The target is an ASCH domain-containing protein from Alphaproteobacteria.

Target sequence: MTDRPILFSGSMIRANRQGLKTNTRRELKPQPKVMKNGGWYRPFPQEPTNWQYALGGIIHAYAKVRIVEGDRLWVRETWSHTGDHVFSISEARRCPFGHAIYQADENPEYPHAKFWPSIHMPREFSRMTLIVTGVKIERLKDISREDAIAEGLEWVAPTYGIPGIASTWHGDPRESYFALWDHINGAGAAAKNPWVVAYAYTVHLCNIDQMREAA

Starting nanobody, numbered sequentially along its chain: QVQLQESGGGLVQAGGSLRLSCAASGSTFNIHIMGWYRQAPGKEREFVATIFRSGATDYADSVKGRFTISRDNAKNTVYLQMNSLKPEDTAVYYCAVKRGGFASDLSDFSYWGQGTQVTVSS

All structures and effects on binding described here are computed, so they are a model's plausible guesses rather than measurements.

What does one extra methyl group do in Ser54Thr? This serine sits in the binder's CDR2 loop, where it only brushes the target's Leu20, Ile149, Leu153 and Trp155.

Result: The change is disfavored by the calculation, and the starting nanobody remains the parent sequence, the one on which the next round builds. Threonine does rest against the target's Leu20 and Ile149, so its branched shape may cost more than the closer contact returns.

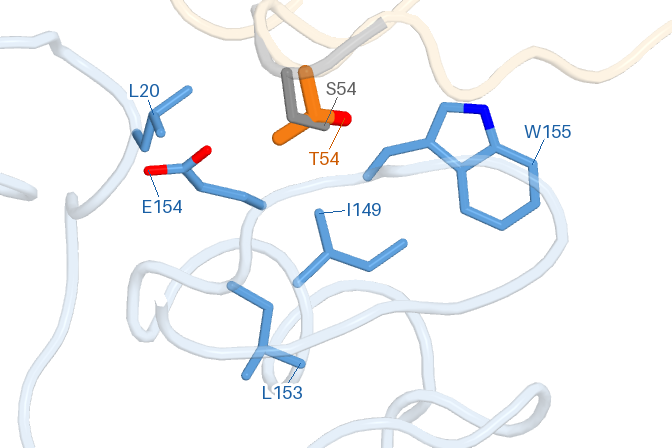
Ser54Thr, with the old side chain in gray, the new one in orange, and target residues Leu20, Ile149, Leu153 and Trp155 in blue. In every panel, a dashed line is a polar contact in that particular model; the text goes by what most predictions agree on, which may be fewer bonds.

The binder's Ala56, also in CDR2, lies against the target's Trp155 and Tyr160. How does Ala56Pro fare?

Result: The calculation is essentially indifferent, and alanine stays. Proline keeps both aromatic neighbors and also reaches the target's Ile149, but the added contact brings no clear benefit.

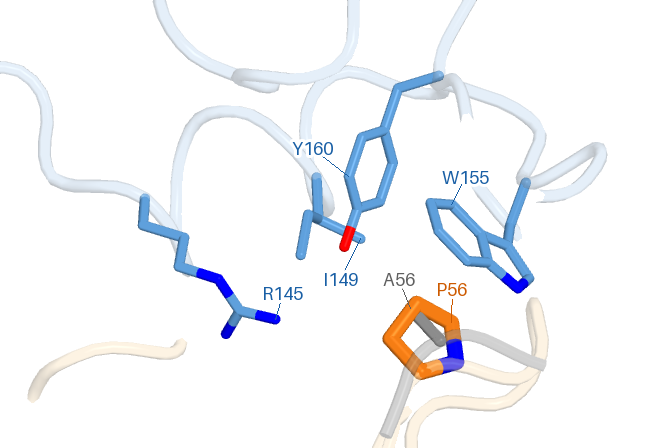
Ala56Pro beside the target's Arg145, Ile149, Trp155 and Tyr160.

In CDR3, the binder's Phe102 nestles among the target's Asn23, Gly134, Val135, Lys136, Asp147, Ala198, Tyr199 and Ala200. What follows from Phe102Gly?

Result: The predicted loss is large, and phenylalanine is kept. The model can no longer place the binder reliably. Since glycine has no side chain to fill this site, the ring probably serves as an anchor.

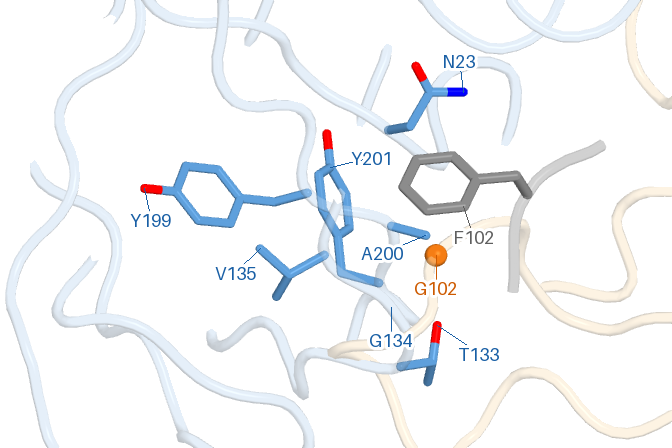
Phe102Gly, overlaid on the parent's pose, with target residues including Asn23, Gly134, Val135, Tyr199 and Ala200.

What if one round combines Asn30Ile, Asp58Thr and Ser104Leu? In the binder's CDR1, Asn30 touches the target's Gly19. In CDR2, Asp58 forms a salt bridge with the target's Arg145 but lies near the like charge of Glu146. In CDR3, Ser104 hydrogen-bonds to the target's Asp147 through both backbone and side chain.

Result: The combination is favored by the calculation and becomes the parent sequence. Ile30 contacts the target's Gly19, Val203 and Leu205 and makes a backbone-to-backbone hydrogen bond with Val203, while the binder's Thr28 and Phe29 now reach the target's His204. Thr58 hydrogen-bonds to Arg145 without bringing a negative charge near Glu146. Leu104 trades the bonds to Asp147 for contact with Glu146. This round alone cannot say which change helps.

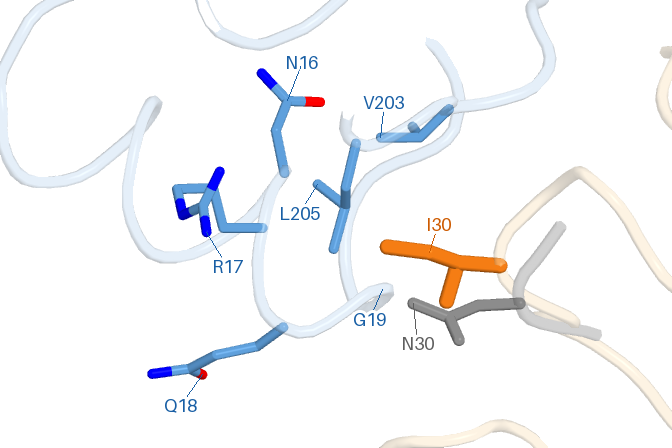
Asn30Ile near the target's Gln18, Gly19, Val203 and Leu205.

The binder's new Leu104 leans on the target's Glu146. How is an aromatic ring received there, as Leu104Phe?

Result: It is strongly disfavored by the calculation, and leucine stays. Phenylalanine touches the same glutamate, so the contacts do not explain the difference. A bulky ring may simply suit this acidic patch poorly.

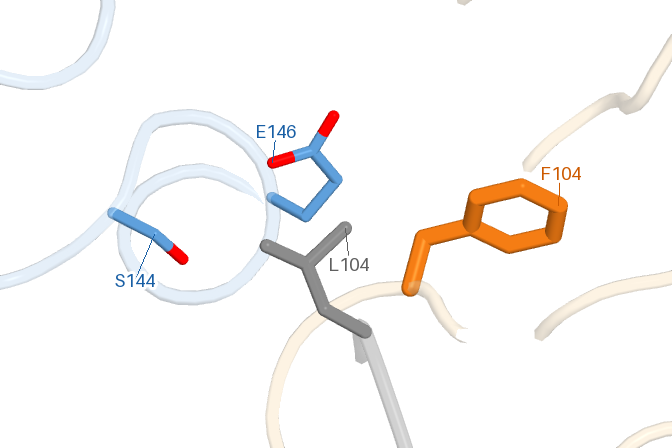
Leu104Phe beside the target's Ser144 and Glu146.

Does the position of a branch matter in Ile30Leu? The binder's isoleucine sits against the target's Gly19, Val203 and Leu205, its backbone bonded to that of Val203.

Result: There is a predicted loss, so isoleucine remains. Leucine touches only the target's Gln18 and Gly19. The binder's Thr28, Phe29 and His32 lose contacts with the target's His204, Thr202 and Leu20, respectively, although its Gly101 gains a hydrogen bond to the target's Thr22. Isoleucine's shape seems to help hold CDR1 along the target strand containing Val203.

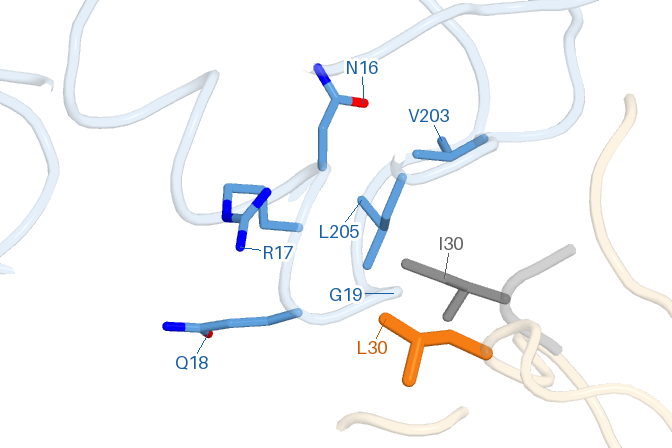
Ile30Leu with the target's Gln18, Gly19, Val203 and Leu205.

What comes of changing all three loops with Thr28Asp, Ser54Gly and Gly100Ile? The binder's Thr28 bonds through its backbone to the target's His204, Ser54 skims the target's patch around Leu20 and Trp155, and Gly100 grazes the target's Thr133 and Thr202.

Result: A large predicted loss follows, and none is adopted. Asp28 keeps the backbone bond, while Gly54 and Ile100 make only glancing contact. The contacts offer little explanation. Adding one glycine and removing another could alter loop shape, but no single change can be blamed.

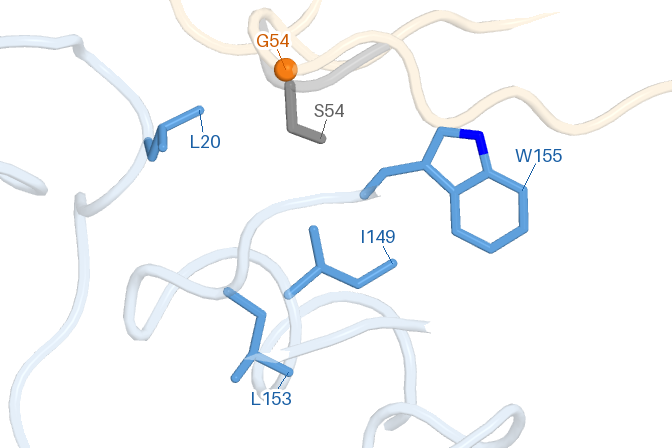
Ser54Gly near the target's Leu20, Ile149, Leu153 and Trp155.

The binder's Phe52, in CDR2, rests on Glu146 and Ile149 of a target helix. What happens when Phe52Arg exchanges its ring for a positive charge?

Result: The calculation strongly disfavors it, and phenylalanine stays. Arginine touches both residues and hydrogen-bonds to the backbone of Glu146, without forming a salt bridge. Meanwhile the binder's His32 and Ala103 lose contact with the target's Ala150 and Glu146, respectively. A flat, nonpolar ring probably fits this helix face better than a long, charged chain.

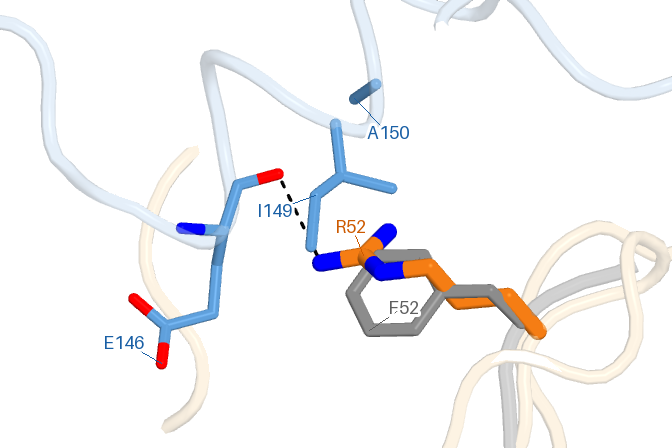
Phe52Arg against the target's Glu146, Ile149 and Ala150.

What does Ile30Asn do on its own? It restores the binder's original residue where isoleucine meets the target's Gly19, Val203 and Leu205.

Result: The predicted loss is large, and Ile30 is retained. Asparagine touches Gly19 and bonds to its backbone but leaves Val203 and Leu205. The binder's Thr28 and Phe29 let go of the target's His204, and Phe29 moves from the target's Thr202 to Leu205. This isolated reversal suggests that Ile30 contributes to the earlier combined gain.

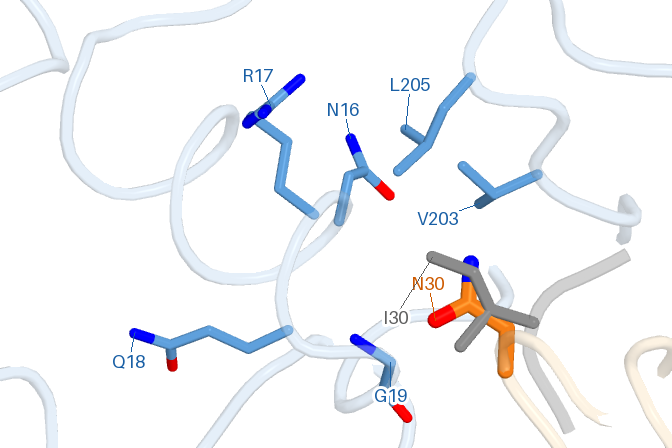
Ile30Asn beside the target's Gln18, Gly19, Val203 and Leu205.

How do Ser54Ile, Arg99His and Gly101Ser fare together? The binder's Ser54 lightly touches the target's patch around Ile149. In CDR3, Arg99 just reaches the target's Thr133 and Thr202, and the backbone of Gly101 hydrogen-bonds to Thr133.

Result: The set is heavily disfavored by the calculation and is dropped. No trustworthy arrangement of the complex emerges, so there are no new contacts to interpret. Added bulk at 54 or reduced backbone freedom at 101 might contribute, but the three effects cannot be separated.

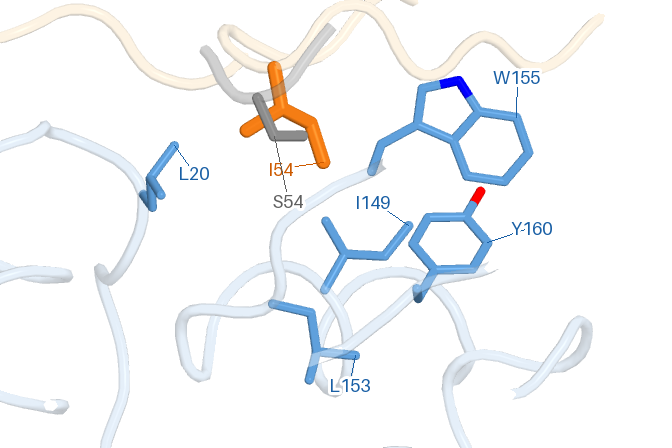
Ser54Ile with the target's Leu20, Ile149, Leu153, Trp155 and Tyr160.

In CDR1, the binder's Phe29 lies across the target's Thr202 and His204. What is the effect of Phe29Thr?

Result: It brings a large predicted loss, leaving the parent sequence as it is. Threonine scarcely reaches the target's Val203 and His204, and the binder's Thr28 and Ile30 lose their backbone bonds to that strand. New bonds from the binder's Gly101 to the target's Thr22 and Tyr201 do not compensate. The ring likely helps seat its neighbors.

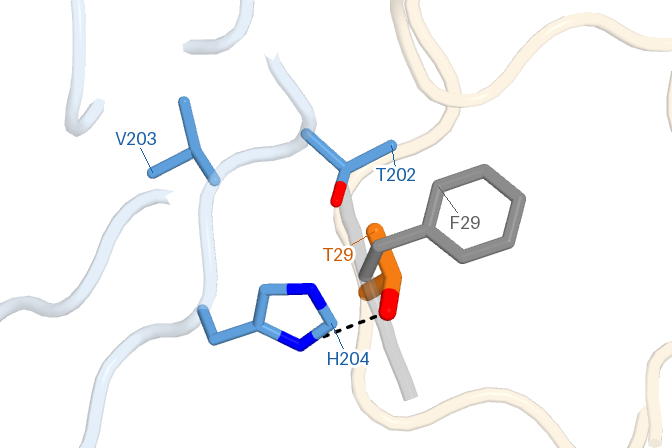
Phe29Thr along the target's Thr202, Val203 and His204.

What about His32Asn, further along the binder's CDR1? In the parent sequence, histidine hydrogen-bonds to the backbone of the target's Gly19 and touches Leu20, Thr22 and Ala150.

Result: This is a predicted gain, and Asn32 joins the parent sequence. Asparagine touches the target's Thr22 and hydrogen-bonds to it. The binder's Arg53 now meets the target's Leu20, and its Thr57 makes a backbone bond to the target's Arg145. The smaller amide may find a better polar partner while letting CDR2 settle closer.

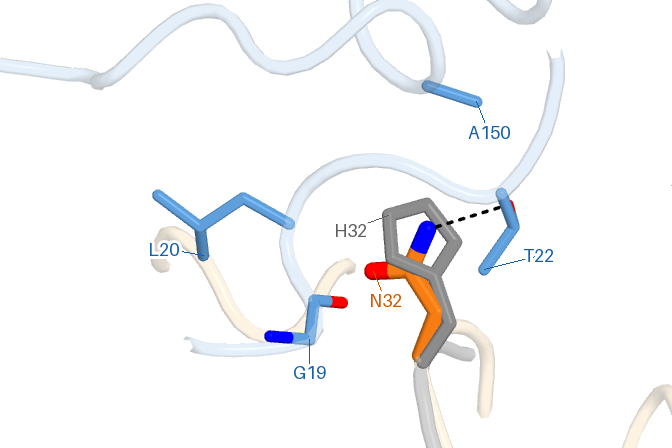
His32Asn among the target's Gly19, Leu20, Thr22 and Ala150.

With Asn32 in place, how does Ile30Asn play out? The binder's isoleucine still contacts the target's Gly19, Val203 and Leu205.

Result: The change is disfavored by the calculation, though less severely than before, and isoleucine stays. This time asparagine touches the target's Thr202 and Val203 and bonds to the Val203 backbone. The binder's Phe29 shifts, and its Thr28 and Arg53 lose their bonds to the target's His204 and Gln18, respectively. Neighboring residues appear to influence how much the same change costs.

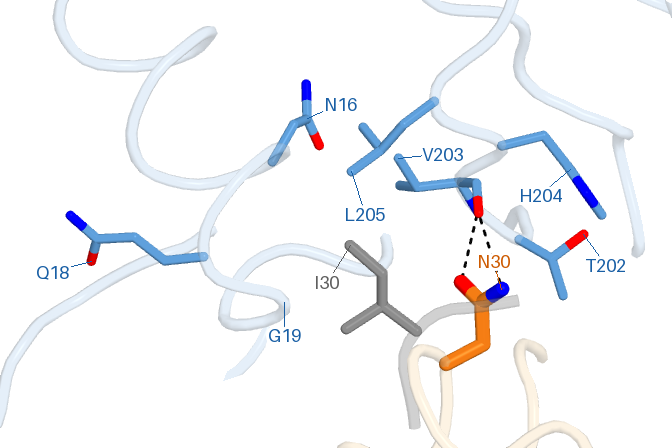
Ile30Asn with the target's Gly19, Thr202, Val203, His204 and Leu205.

The binder's Leu104, resting on the target's Glu146, comes from an earlier combination. What happens when Leu104Ser reverses just that change?

Result: The calculation favors serine, which enters the parent sequence. Its backbone and side chain again hydrogen-bond to the target's Asp147, and a small hydroxyl plausibly suits this acidic surface better than leucine or phenylalanine does. A favored combination can thus carry a change that is later worth undoing.

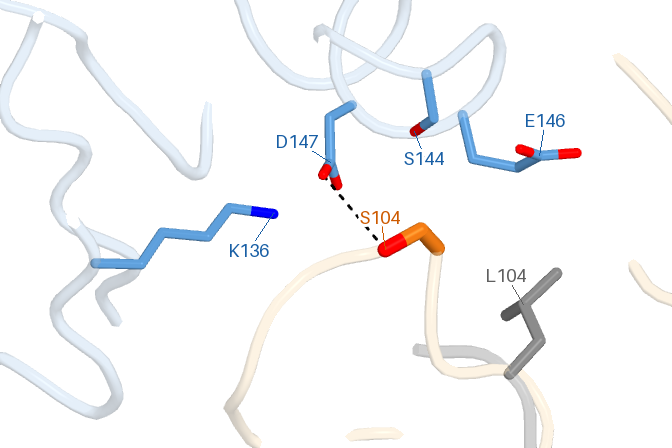
Leu104Ser, with the earlier binder overlaid on the variant's pose, beside the target's Lys136, Ser144, Glu146 and Asp147.

The binder's Thr58 hydrogen-bonds to the target's Arg145. How does an amide compare with a hydroxyl in Thr58Asn?

Result: The prediction is about level, and threonine is kept. Asparagine also bonds to Arg145, suggesting that either neutral polar group can serve.

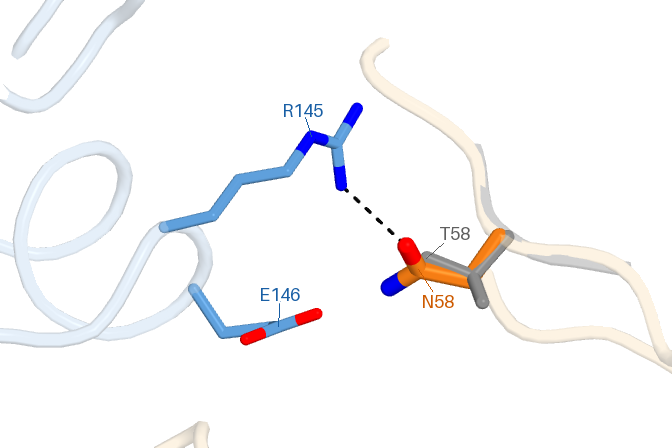
Thr58Asn next to the target's Arg145 and Glu146.

What does Ser54Leu do where the binder's serine brushes the target's hydrophobic Leu20, Ile149, Leu153 and Trp155?

Result: The predicted loss is large, and serine remains. The binder shifts, placing leucine against the target's Arg17, Gly19, Val203 and Leu205, largely the site that Ile30 occupies in the parent. CDR1 loses contacts with the target's Gly19, Thr202 and His204. The original pose may have too little room for leucine.

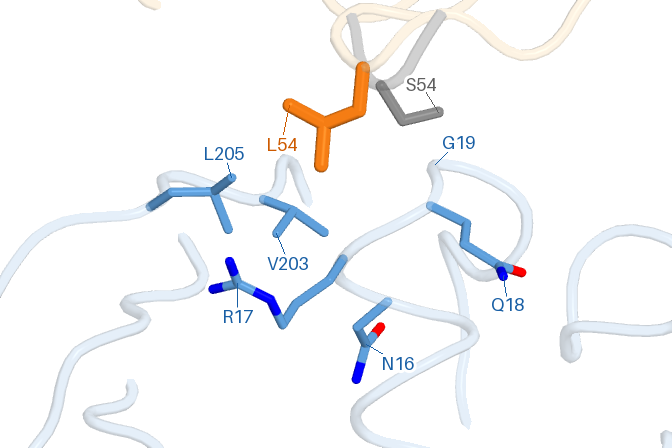
Ser54Leu, with the earlier binder overlaid on the variant's pose, near the target's Arg17, Gly19, Val203 and Leu205.

The best design overall carries Asn30Ile, His32Asn and Asp58Thr, and the calculation strongly favors it over the start.

Its sequence: QVQLQESGGGLVQAGGSLRLSCAASGSTFIINIMGWYRQAPGKEREFVATIFRSGATTYADSVKGRFTISRDNAKNTVYLQMNSLKPEDTAVYYCAVKRGGFASDLSDFSYWGQGTQVTVSS

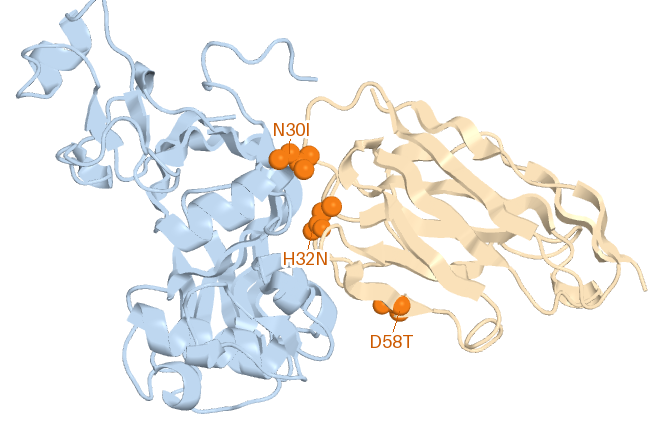
The final complex, with the target in pale blue, the binder in pale orange, and the side chains changed by Asn30Ile, His32Asn and Asp58Thr as orange spheres.

What, then, does this target want from a binder? The predictions favor aromatic rings at three binder positions: Phe102 in the site around the target's Val135 and Tyr199, Phe29 across its Thr202 and His204, and Phe52 on its helix at Glu146 and Ile149. At binder position 30 they favor isoleucine, pairing with the target's Val203, over leucine or asparagine.

Around these contacts, the predictions favor small, neutral polar groups on the binder: Asn32 for the target's Thr22, and Ser104 for its Asp147. Threonine and asparagine do about equally well at position 58, facing the target's Arg145, though removing the original aspartate is never tested alone.

They argue against shrinking Phe29 or Phe102, putting arginine at 52, placing large nonpolar groups at 104, and enlarging Ser54, even though its neighbors on the target are hydrophobic.